The target was an outer membrane protein beta-barrel domain-containing protein from Deinococcus.

Target sequence: MMNFLRNAALTALLAAGTSAGAASYIGLYSPLIGVQYQQDLDPQSALRFGAGLPLGSVGGESSSFLLSGDAAYLYRLTAGTSSYVPYLGAGLGLTAFTGTNTTLIFNAGVLLGLEYHFTDRLNTAYEFGFGPAWSPESPTVLFAPSFRVGLNYRL

Starting nanobody (VHH), numbered sequentially along the chain: QVQLQESGGGLVQAGGSLRVSCAASGRTGIILQTAWFRQAPGKEREFLAAMNGGGGTNYGDSVRGRFTISRDYAKNSVDLQLDGLRPEDTAVYYCAAHVLELDDGWLVLYRYWGQGTQVTVSS

Predicted structure:
Amino acid sequence: MMNFLRNAALTALLAAGTSAGAASYIGLYSPLIGVQYQQDLDPQSALRFGAGLPLGSVGGESSSFLLSGDAAYLYRLTAGTSSYVPYLGAGLGLTAFTGTNTTLIFNAGVLLGLEYHFTDRLNTAYEFGFGPAWSPESPTVLFAPSFRVGLNYRL
Amino acid sequence: QVQLQESGGGLVQAGGSLRVSCAASGRTGIILQTAWFRQAPGKEREFLAAMNGGGGTNYGDSVRGRFTISRDYAKNSVDLQLDGLRPEDTAVYYCAAHVLELDDGWLVLYRYWGQGTQVTVSS
Repeated sequence: MMNFLRNAALTALLAAGTSAGAASYIGLYSPLIGVQYQQDLDPQSALRFGAGLPLGSVGGESSSFLLSGDAAYLYRLTAGTSSYVPYLGAGLGLTAFTGTNTTLIFNAGVLLGLEYHFTDRLNTAYEFGFGPAWSPESPTVLFAPSFRVGLNYRL
Repeated sequence: QVQLQESGGGLVQAGGSLRVSCAASGRTGIILQTAWFRQAPGKEREFLAAMNGGGGTNYGDSVRGRFTISRDYAKNSVDLQLDGLRPEDTAVYYCAAHVLELDDGWLVLYRYWGQGTQVTVSS
């Protein structure tokens, strides 16, 4: 099970290819309390992976909480020297409501964001997304916006 | 904006059976899980059983083998079959649900409770 997630991430990196010297970043993001990893594929393209806790425990006798993971492809609209770098993207997410039973919520979306580079090593990104959220166990599909603020450090 | 209504409680003799039902109305979201709890006077609320939207089930230790949770698709309800009832099973039985909803454009996970249905087991 854990091997599947590790293997899927490795497969995505290999399939997308990376340029020699392409930057890697580790960071935090909100409003989830999470960590993220971003790997540039070339000056404009990147893959980003995140994991976090979007909500606190939702009560009852048994312990239960939400744990989220996501992956995104990002495409920067400029490769210039500006501190501001707009980007587009597409993302997929999975949230597990855990407890005595595990219920899965999937989401997908298109992304529009803006990177601001404080230094060569430190940037923040403001991102809006929109797309469906669903569970295989329900016929209902909810379309919702999303917001993400990330802080990235170049490794 | 989800309302849960329990039904099917009542008085039964020891060794008897009841079926309690939980119906949801006013839904505008995705129901992720429905669960049954009970609370006897002076005791803490006790988990009995849960069912997710795909039919996966889980049971509390005290009721394993006696209570069965199921979905009634015709009534669009989640039912709990109470078998082999004992006087100590006397309690108010509550239905609860976790629902993912849009609230002011944001996805939010809410937990809703029903009002409860009384189950009384006489000796």

All structures and outcomes described here were computed by structure prediction, and none was measured.

## Design 1

With Leu32Ile, Gly56Phe and Gly105Asp, the predicted complex seemed far more loosely bound than that of the starting nanobody, which remained the reference. Binder Leu32 (CDR1) had rested against target Thr103 and Ile105, with a backbone hydrogen bond to Thr103. Binder Gly56 (CDR2) had made a backbone hydrogen bond to target Asn101, and Gly105 (CDR3) had grazed target Ala144 and Pro145. The variant could not be placed reliably, and no single swap could be blamed.

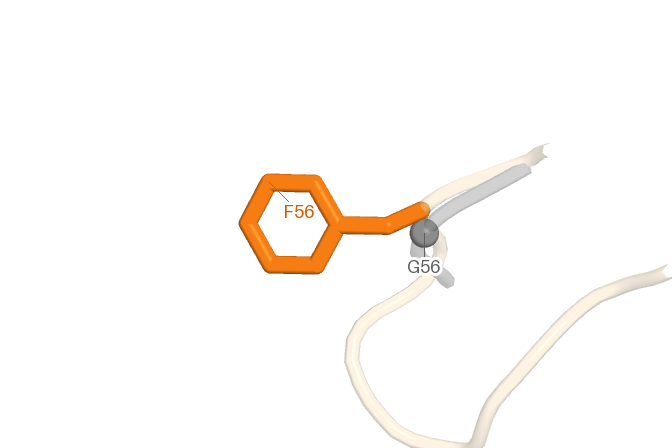
Gly56Phe laid onto the reference pose, with the old side chain gray and the new one orange; target residues, blue in close-ups, are too distant to appear here. In every panel, a dashed line is a polar contact in that particular model; only those that persist from model to model count as bonds in the text.

## Design 2

Gly54Phe, Asn58Lys and Leu102Ala, when placed in the reference, seemed unfavorable to predicted binding. In the binder's CDR2, Gly54 had skimmed target Glu137 and Asn58 had lain against target Thr100, while CDR3 Leu102 had met target Ala144. Alanine might have shortened that nonpolar contact, but the new binding mode was too uncertain to tell.

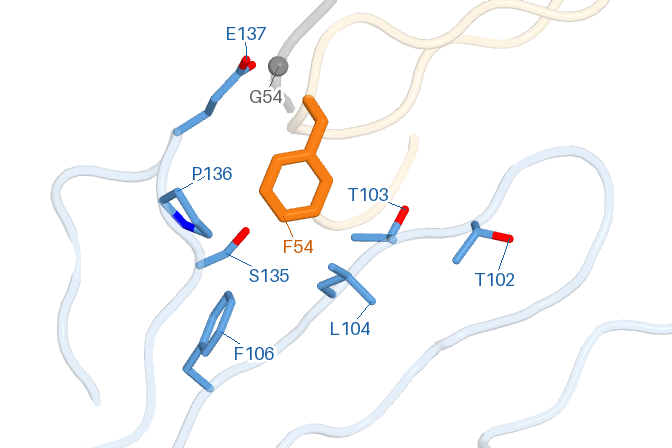
Gly54Phe with target residues including Thr102, Thr103 and Glu137.

## Design 3

For Gly54Met, Glu101Tyr and Leu107Tyr, the predicted effect on binding was strongly unfavorable. Binder Gly54 and Glu101 had made only marginal contact with target Glu137 and Leu142, respectively, whereas CDR3 Leu107 had sat against target Leu142 and Ala144. All three swaps added bulk, but without a dependable model of the complex, crowding remained a conjecture.

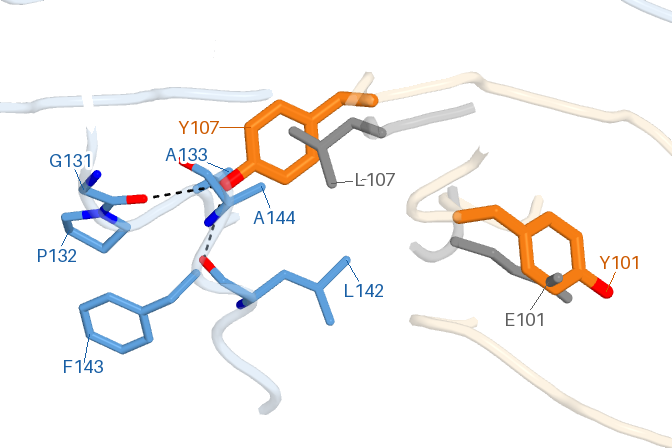
Leu107Tyr and Glu101Tyr with target residues including Ala133, Leu142 and Ala144.

## Design 4

According to the prediction, Asn52Leu made the binder worse at holding the target. Asn52, in CDR2, had lightly brushed target Asn101, Thr102 and Thr103, and no trustworthy placement emerged for the variant. Leucine is similar in size to asparagine but its side chain cannot hydrogen bond, which may have suited these polar neighbors poorly.

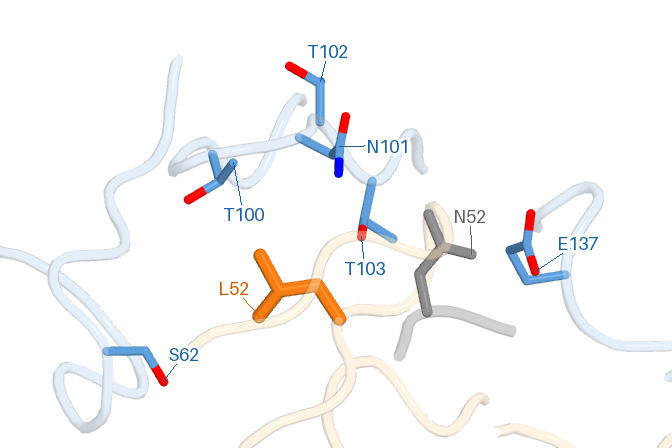
Asn52Leu with target residues including Asn101, Thr102 and Thr103.

## Design 5

Against the target, Leu32Trp, Gly53Leu and Gly105Arg made for a far worse predicted binder. Binder Leu32 had been seated on target Thr103 and Ile105. Binder Gly53 had just reached target Glu137, and Gly105 had just reached target Ala144 and Pro145. Larger side chains and the loss of two flexible glycines could have disturbed the loops, although the new contacts were unresolved.

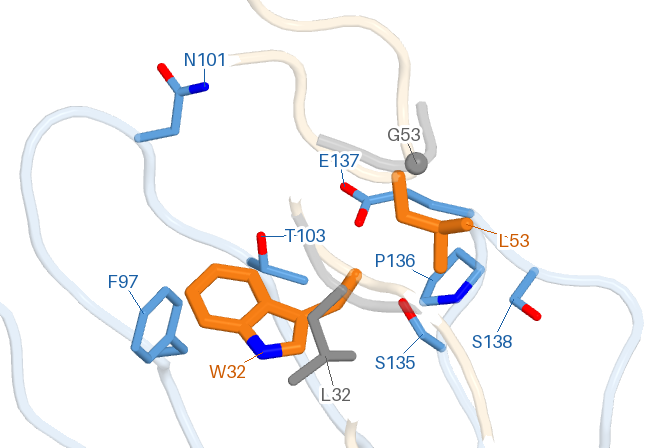
Leu32Trp and Gly53Leu laid onto the reference pose, with target residues including Phe97, Thr103 and Glu137.

## Design 6

With Gly54Asn, Leu102Phe and Leu109Lys, the modelled complex seemed far more loosely bound, and its geometry was uncertain. Binder Gly54 had been peripheral, but in CDR3 Leu102 had contacted target Ala144, and Leu109 had contacted target Val58 and Phe97. A charged lysine would be a poor partner for that hydrophobic pair, though its effect was not isolated.

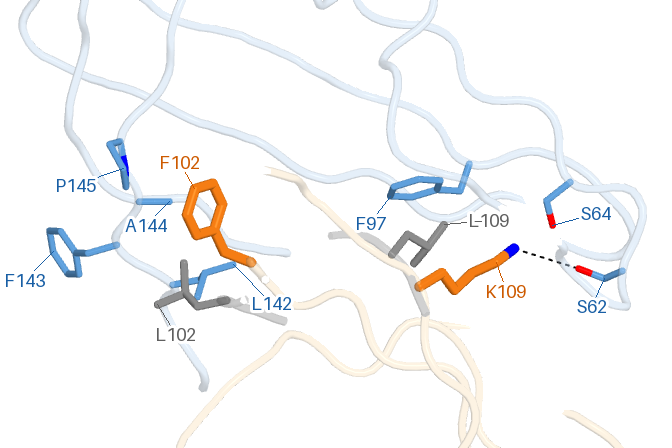
Leu109Lys and Leu102Phe with target residues including Phe97, Leu142 and Ala144.

## Design 7

Leu107Lys, introduced alone into the reference, appeared unfavorable to predicted binding. The binder's leucine had covered target Leu142 and Ala144, and where the lysine lay could not be established. These nonpolar strand residues offer nothing to balance a charge, which plausibly accounted for the decline.

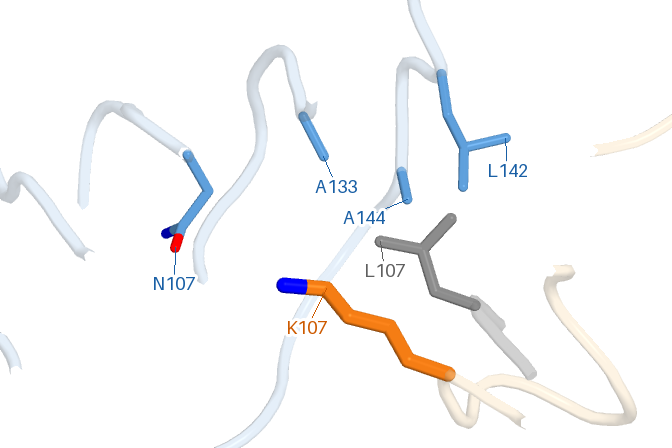
Leu107Lys with target Asn107, Ala133, Leu142 and Ala144.

## Design 8

For Leu32Ile with Leu100Ile, the computed effect on binding was unfavorable. Both binder leucines, in CDR1 and CDR3, had leaned on target Ile105, and Leu32 also on target Thr103. The variant had no well-defined position on the target. Because isoleucine keeps leucine's size and hydrophobicity but branches nearer the backbone, shape probably mattered at one or both sites.

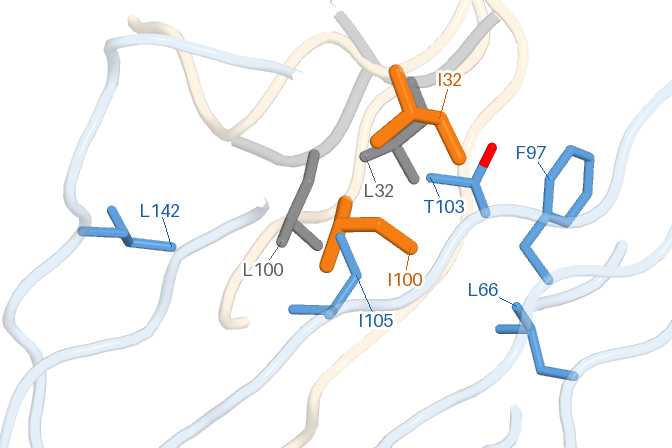
Leu32Ile and Leu100Ile with target residues including Phe97, Thr103 and Ile105.

## Design 9

According to the prediction, Asn52Tyr made the binder far better at holding the target, and this design became the reference. Where asparagine had only brushed the surface, the CDR2 tyrosine lay against target Phe97, Asn101 and Thr102 and hydrogen bonded to target Glu61. Binder His98 gained a hydrogen bond to the backbone of target Gly59. Binder Phe47 lost its contact with target Thr100, and Gly56 its backbone bond to target Asn101.

Since leucine had been unfavorable here, hydrophobicity alone was an unlikely explanation. A longer, aromatic side chain with a polar tip probably suited a site where a phenyl ring adjoins polar residues.

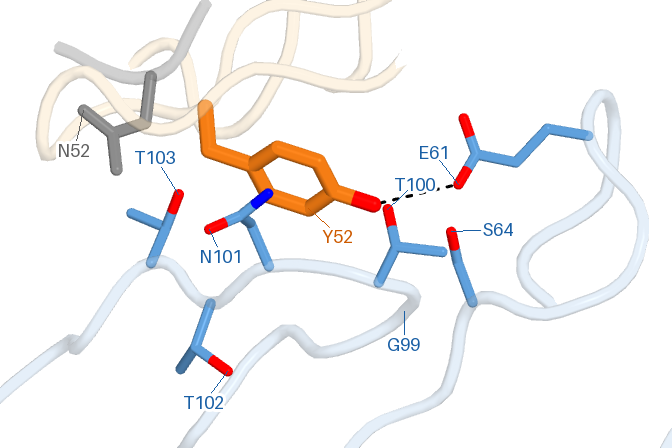
Asn52Tyr with target residues including Glu61, Asn101 and Thr102.

## Design 10

Against the target, Gln33Arg, Leu109Ile and Arg111Lys made for a better predicted binder, and all three were carried forward. In CDR1, Arg33 kept glutamine's contact with target Phe97 but not its hydrogen bond to target Glu61. In CDR3, Ile109 retained target Phe97 and added Leu66, while Lys111 formed a salt bridge with target Glu61 in place of arginine's contacts with target Gly59 and Gly60.

Binder Leu100 took over contact with target Leu142 from binder Leu102. Binder Tyr52 and His98 lost their hydrogen bonds to target Glu61 and Gly59. The salt bridge and wider hydrophobic contact may have outweighed these losses, but the gain belonged to the set.

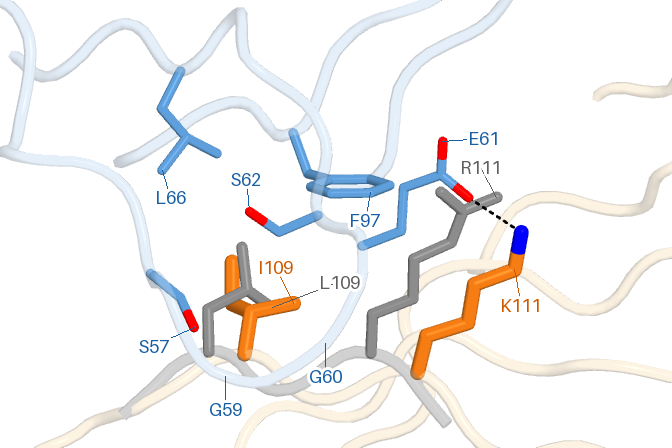
Leu109Ile and Arg111Lys with target residues including Glu61, Leu66 and Phe97.

## Design 11

With Leu107Pro, the predicted complex seemed far more loosely bound, and the reference was retained. Binder Leu107 had rested on target Leu142 and Ala144, whereas the variant could not be positioned with confidence. Proline is shorter and restricts the backbone, so it may have distorted CDR3 in this sequence context.

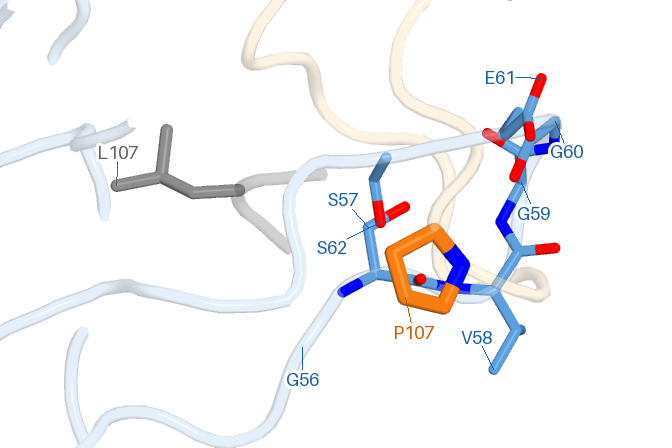
Leu107Pro laid onto the reference pose, with target residues Gly56 through Ser62.

## Design 12

Leu107Pro and Tyr110Lys, when placed together in the reference, seemed favorable to predicted binding, and this design became the new reference. Binder Pro107 kept leucine's contact with target Ala144 but not with Leu142, while neighboring Trp106 gained contacts with target Pro145, Ser146 and Phe147.

Neither tyrosine nor lysine at binder position 110 touched the target consistently, so direct contacts did not explain why Tyr110Lys reversed the result of proline alone. An effect on CDR3 conformation was possible, but Tyr110Lys was never tested without the proline.

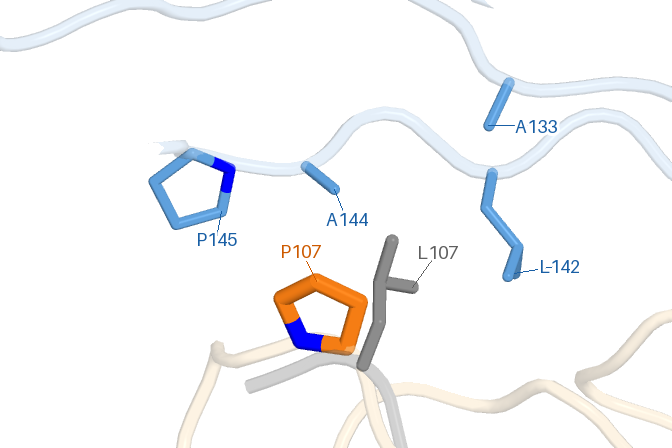
Leu107Pro with target Ala133, Leu142, Ala144 and Pro145.

## Design 13

For Gly54Pro, Thr57Tyr and Ile109Gly, the predicted effect on binding was strongly unfavorable. In the binder, Gly54 had grazed target Thr102, Thr103 and Glu137, Thr57 had made a backbone hydrogen bond to target Asn101, and Ile109 had met target Leu66. No reliable arrangement emerged. Either reshaping CDR2 or removing the hydrophobic CDR3 side chain could have been responsible.

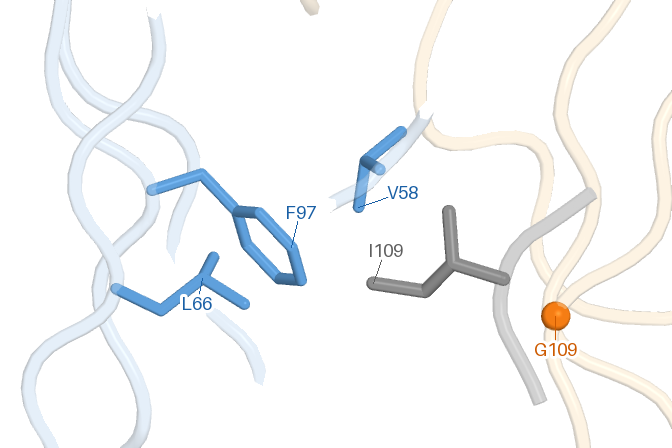
Ile109Gly with target Val58, Leu66 and Phe97.

## Design 14

According to the prediction, Ile109Pro made the binder far worse at holding the target. The binder's isoleucine had reached target Leu66, whereas proline lay against target Val58. A nonpolar contact alone was apparently insufficient, and the loss may have reflected proline's shorter reach or a further constraint on the CDR3 backbone.

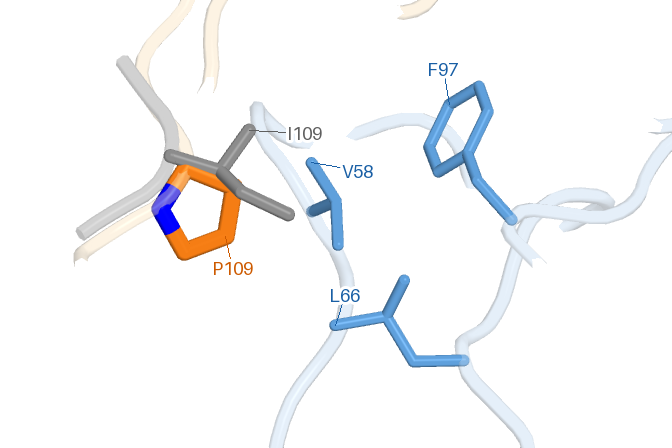
Ile109Pro with target Val58, Leu66 and Phe97.

## Design 15

Against the target, Tyr52Thr, Ile109Leu and Lys111Gly made for a far worse predicted binder. Binder Tyr52 had contacted target Phe97, Asn101 and Thr102 and hydrogen bonded to the backbone of target Thr100; threonine kept only the Asn101 contact. Binder Leu109 met target Val58 and Phe97 instead of Leu66. Binder Lys111 had by now only skimmed target Glu61, and glycine similarly skimmed target Gly59 and Gly60.

Hydrogen bonds from binder Gly29 to target Thr140 and from framework Tyr73 to target Glu137 also disappeared. Loss of the aromatic ring was a likely contributor, given design 9, but was not isolated here.

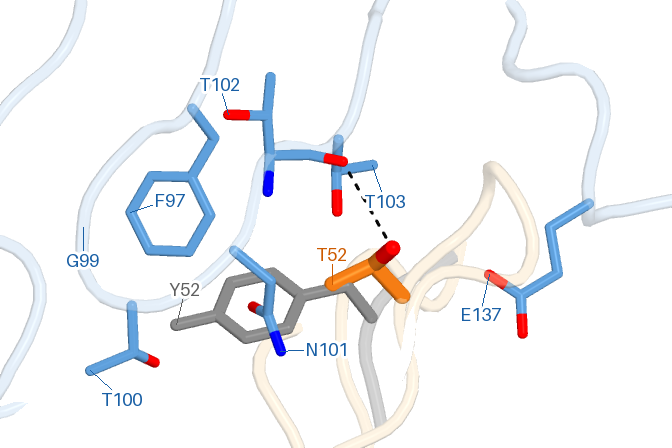
Tyr52Thr with target residues including Phe97, Thr100, Asn101 and Thr102.

## Design 16

With Trp106Arg and Pro107Ile, the modelled complex seemed more loosely bound. Binder Trp106 had spread across target Phe128, Pro145, Ser146 and Phe147, whereas arginine made no persistent contact. Binder Ile107 touched target Ala144 as proline had. The contacts pointed to loss of the indole ring from a largely hydrophobic patch, although the two swaps were not separated.

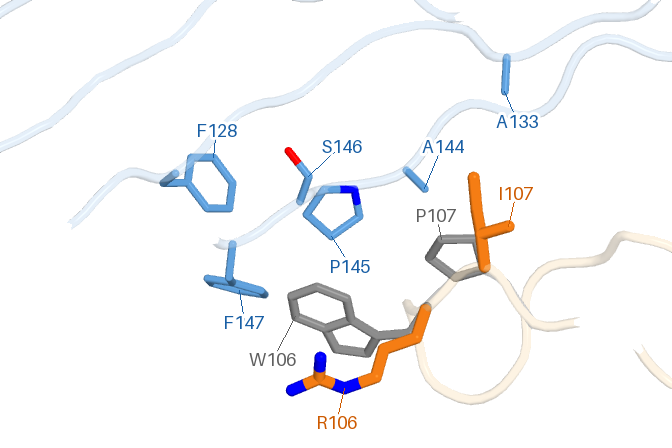
Trp106Arg and Pro107Ile with target residues including Phe128, Ala144 and Phe147.

## Design 17

Leu102Phe, when placed in the reference, seemed strongly unfavorable to predicted binding. The binder's phenylalanine kept leucine's contact with target Ala144 and added target Leu142, but binder Trp106 lost target Pro145, Ser146 and Phe147. The larger ring may have shifted CDR3, gaining a local contact at the expense of more valuable ones.

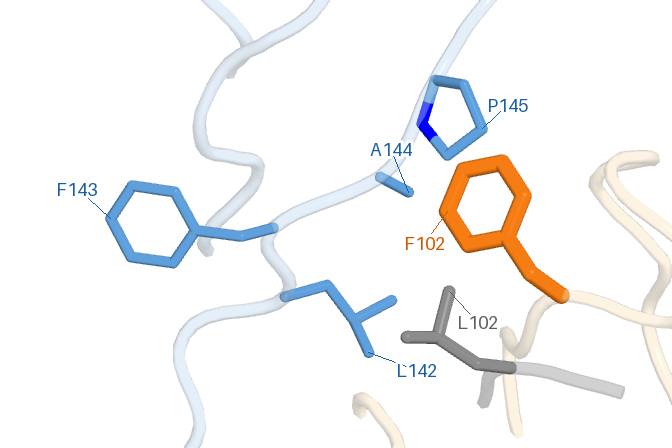
Leu102Phe with target Leu142, Phe143, Ala144 and Pro145.

## Final design and interface preferences

Design 12 was the best overall and was predicted to bind far better than the starting nanobody. It carried Gln33Arg, Asn52Tyr, Leu107Pro, Leu109Ile, Tyr110Lys and Arg111Lys.

Final sequence: QVQLQESGGGLVQAGGSLRVSCAASGRTGIILRTAWFRQAPGKEREFLAAMYGGGGTNYGDSVRGRFTISRDYAKNSVDLQLDGLRPEDTAVYYCAAHVLELDDGWPVIKKYWGQGTQVTVSS

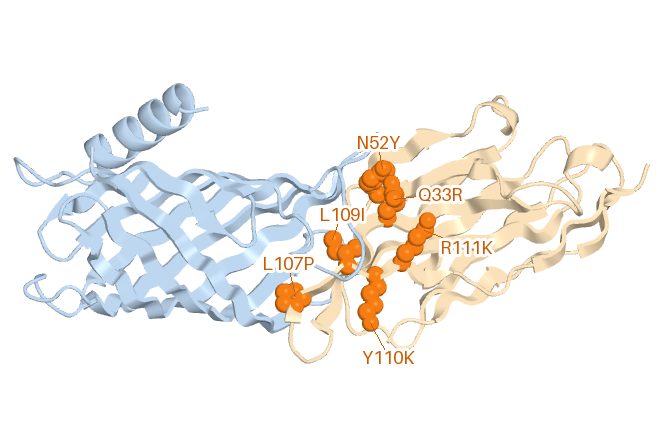
The final complex, with the target pale blue, the binder pale orange and side chains that differ from the start as orange spheres.

The predictions favored a binder that covered the target's nonpolar strand residues with hydrophobic side chains and hydrogen bonded to the polar residues beside them. The clearest preference was for tyrosine at binder position 52, spanning target Phe97 and the Thr100 to Thr102 segment. Binder Arg33 and His98 also met target Phe97, leucines 32 and 100 shared target Ile105, and Ile30 lay against target Trp134, Thr140 and Leu142. Backbone hydrogen bonds tied binder positions 29, 32, 53 and 57 to target Thr140, Thr103 and Asn101.

In CDR3, the predictions favored leucine at 102 beside target Ala144, tryptophan at 106 on the patch around target Phe128 and Phe147, and a branched hydrophobic residue at 109, with isoleucine reaching target Leu66. Proline at 107 was favored only together with lysine at 110.

Single swaps argued against leucine at binder position 52, phenylalanine at 102, lysine at 107 and proline at 109. Replacing binder glycines 53, 54, 56 or 105 also accompanied weaker predicted binding, but always alongside other swaps, so the case for keeping them was less certain.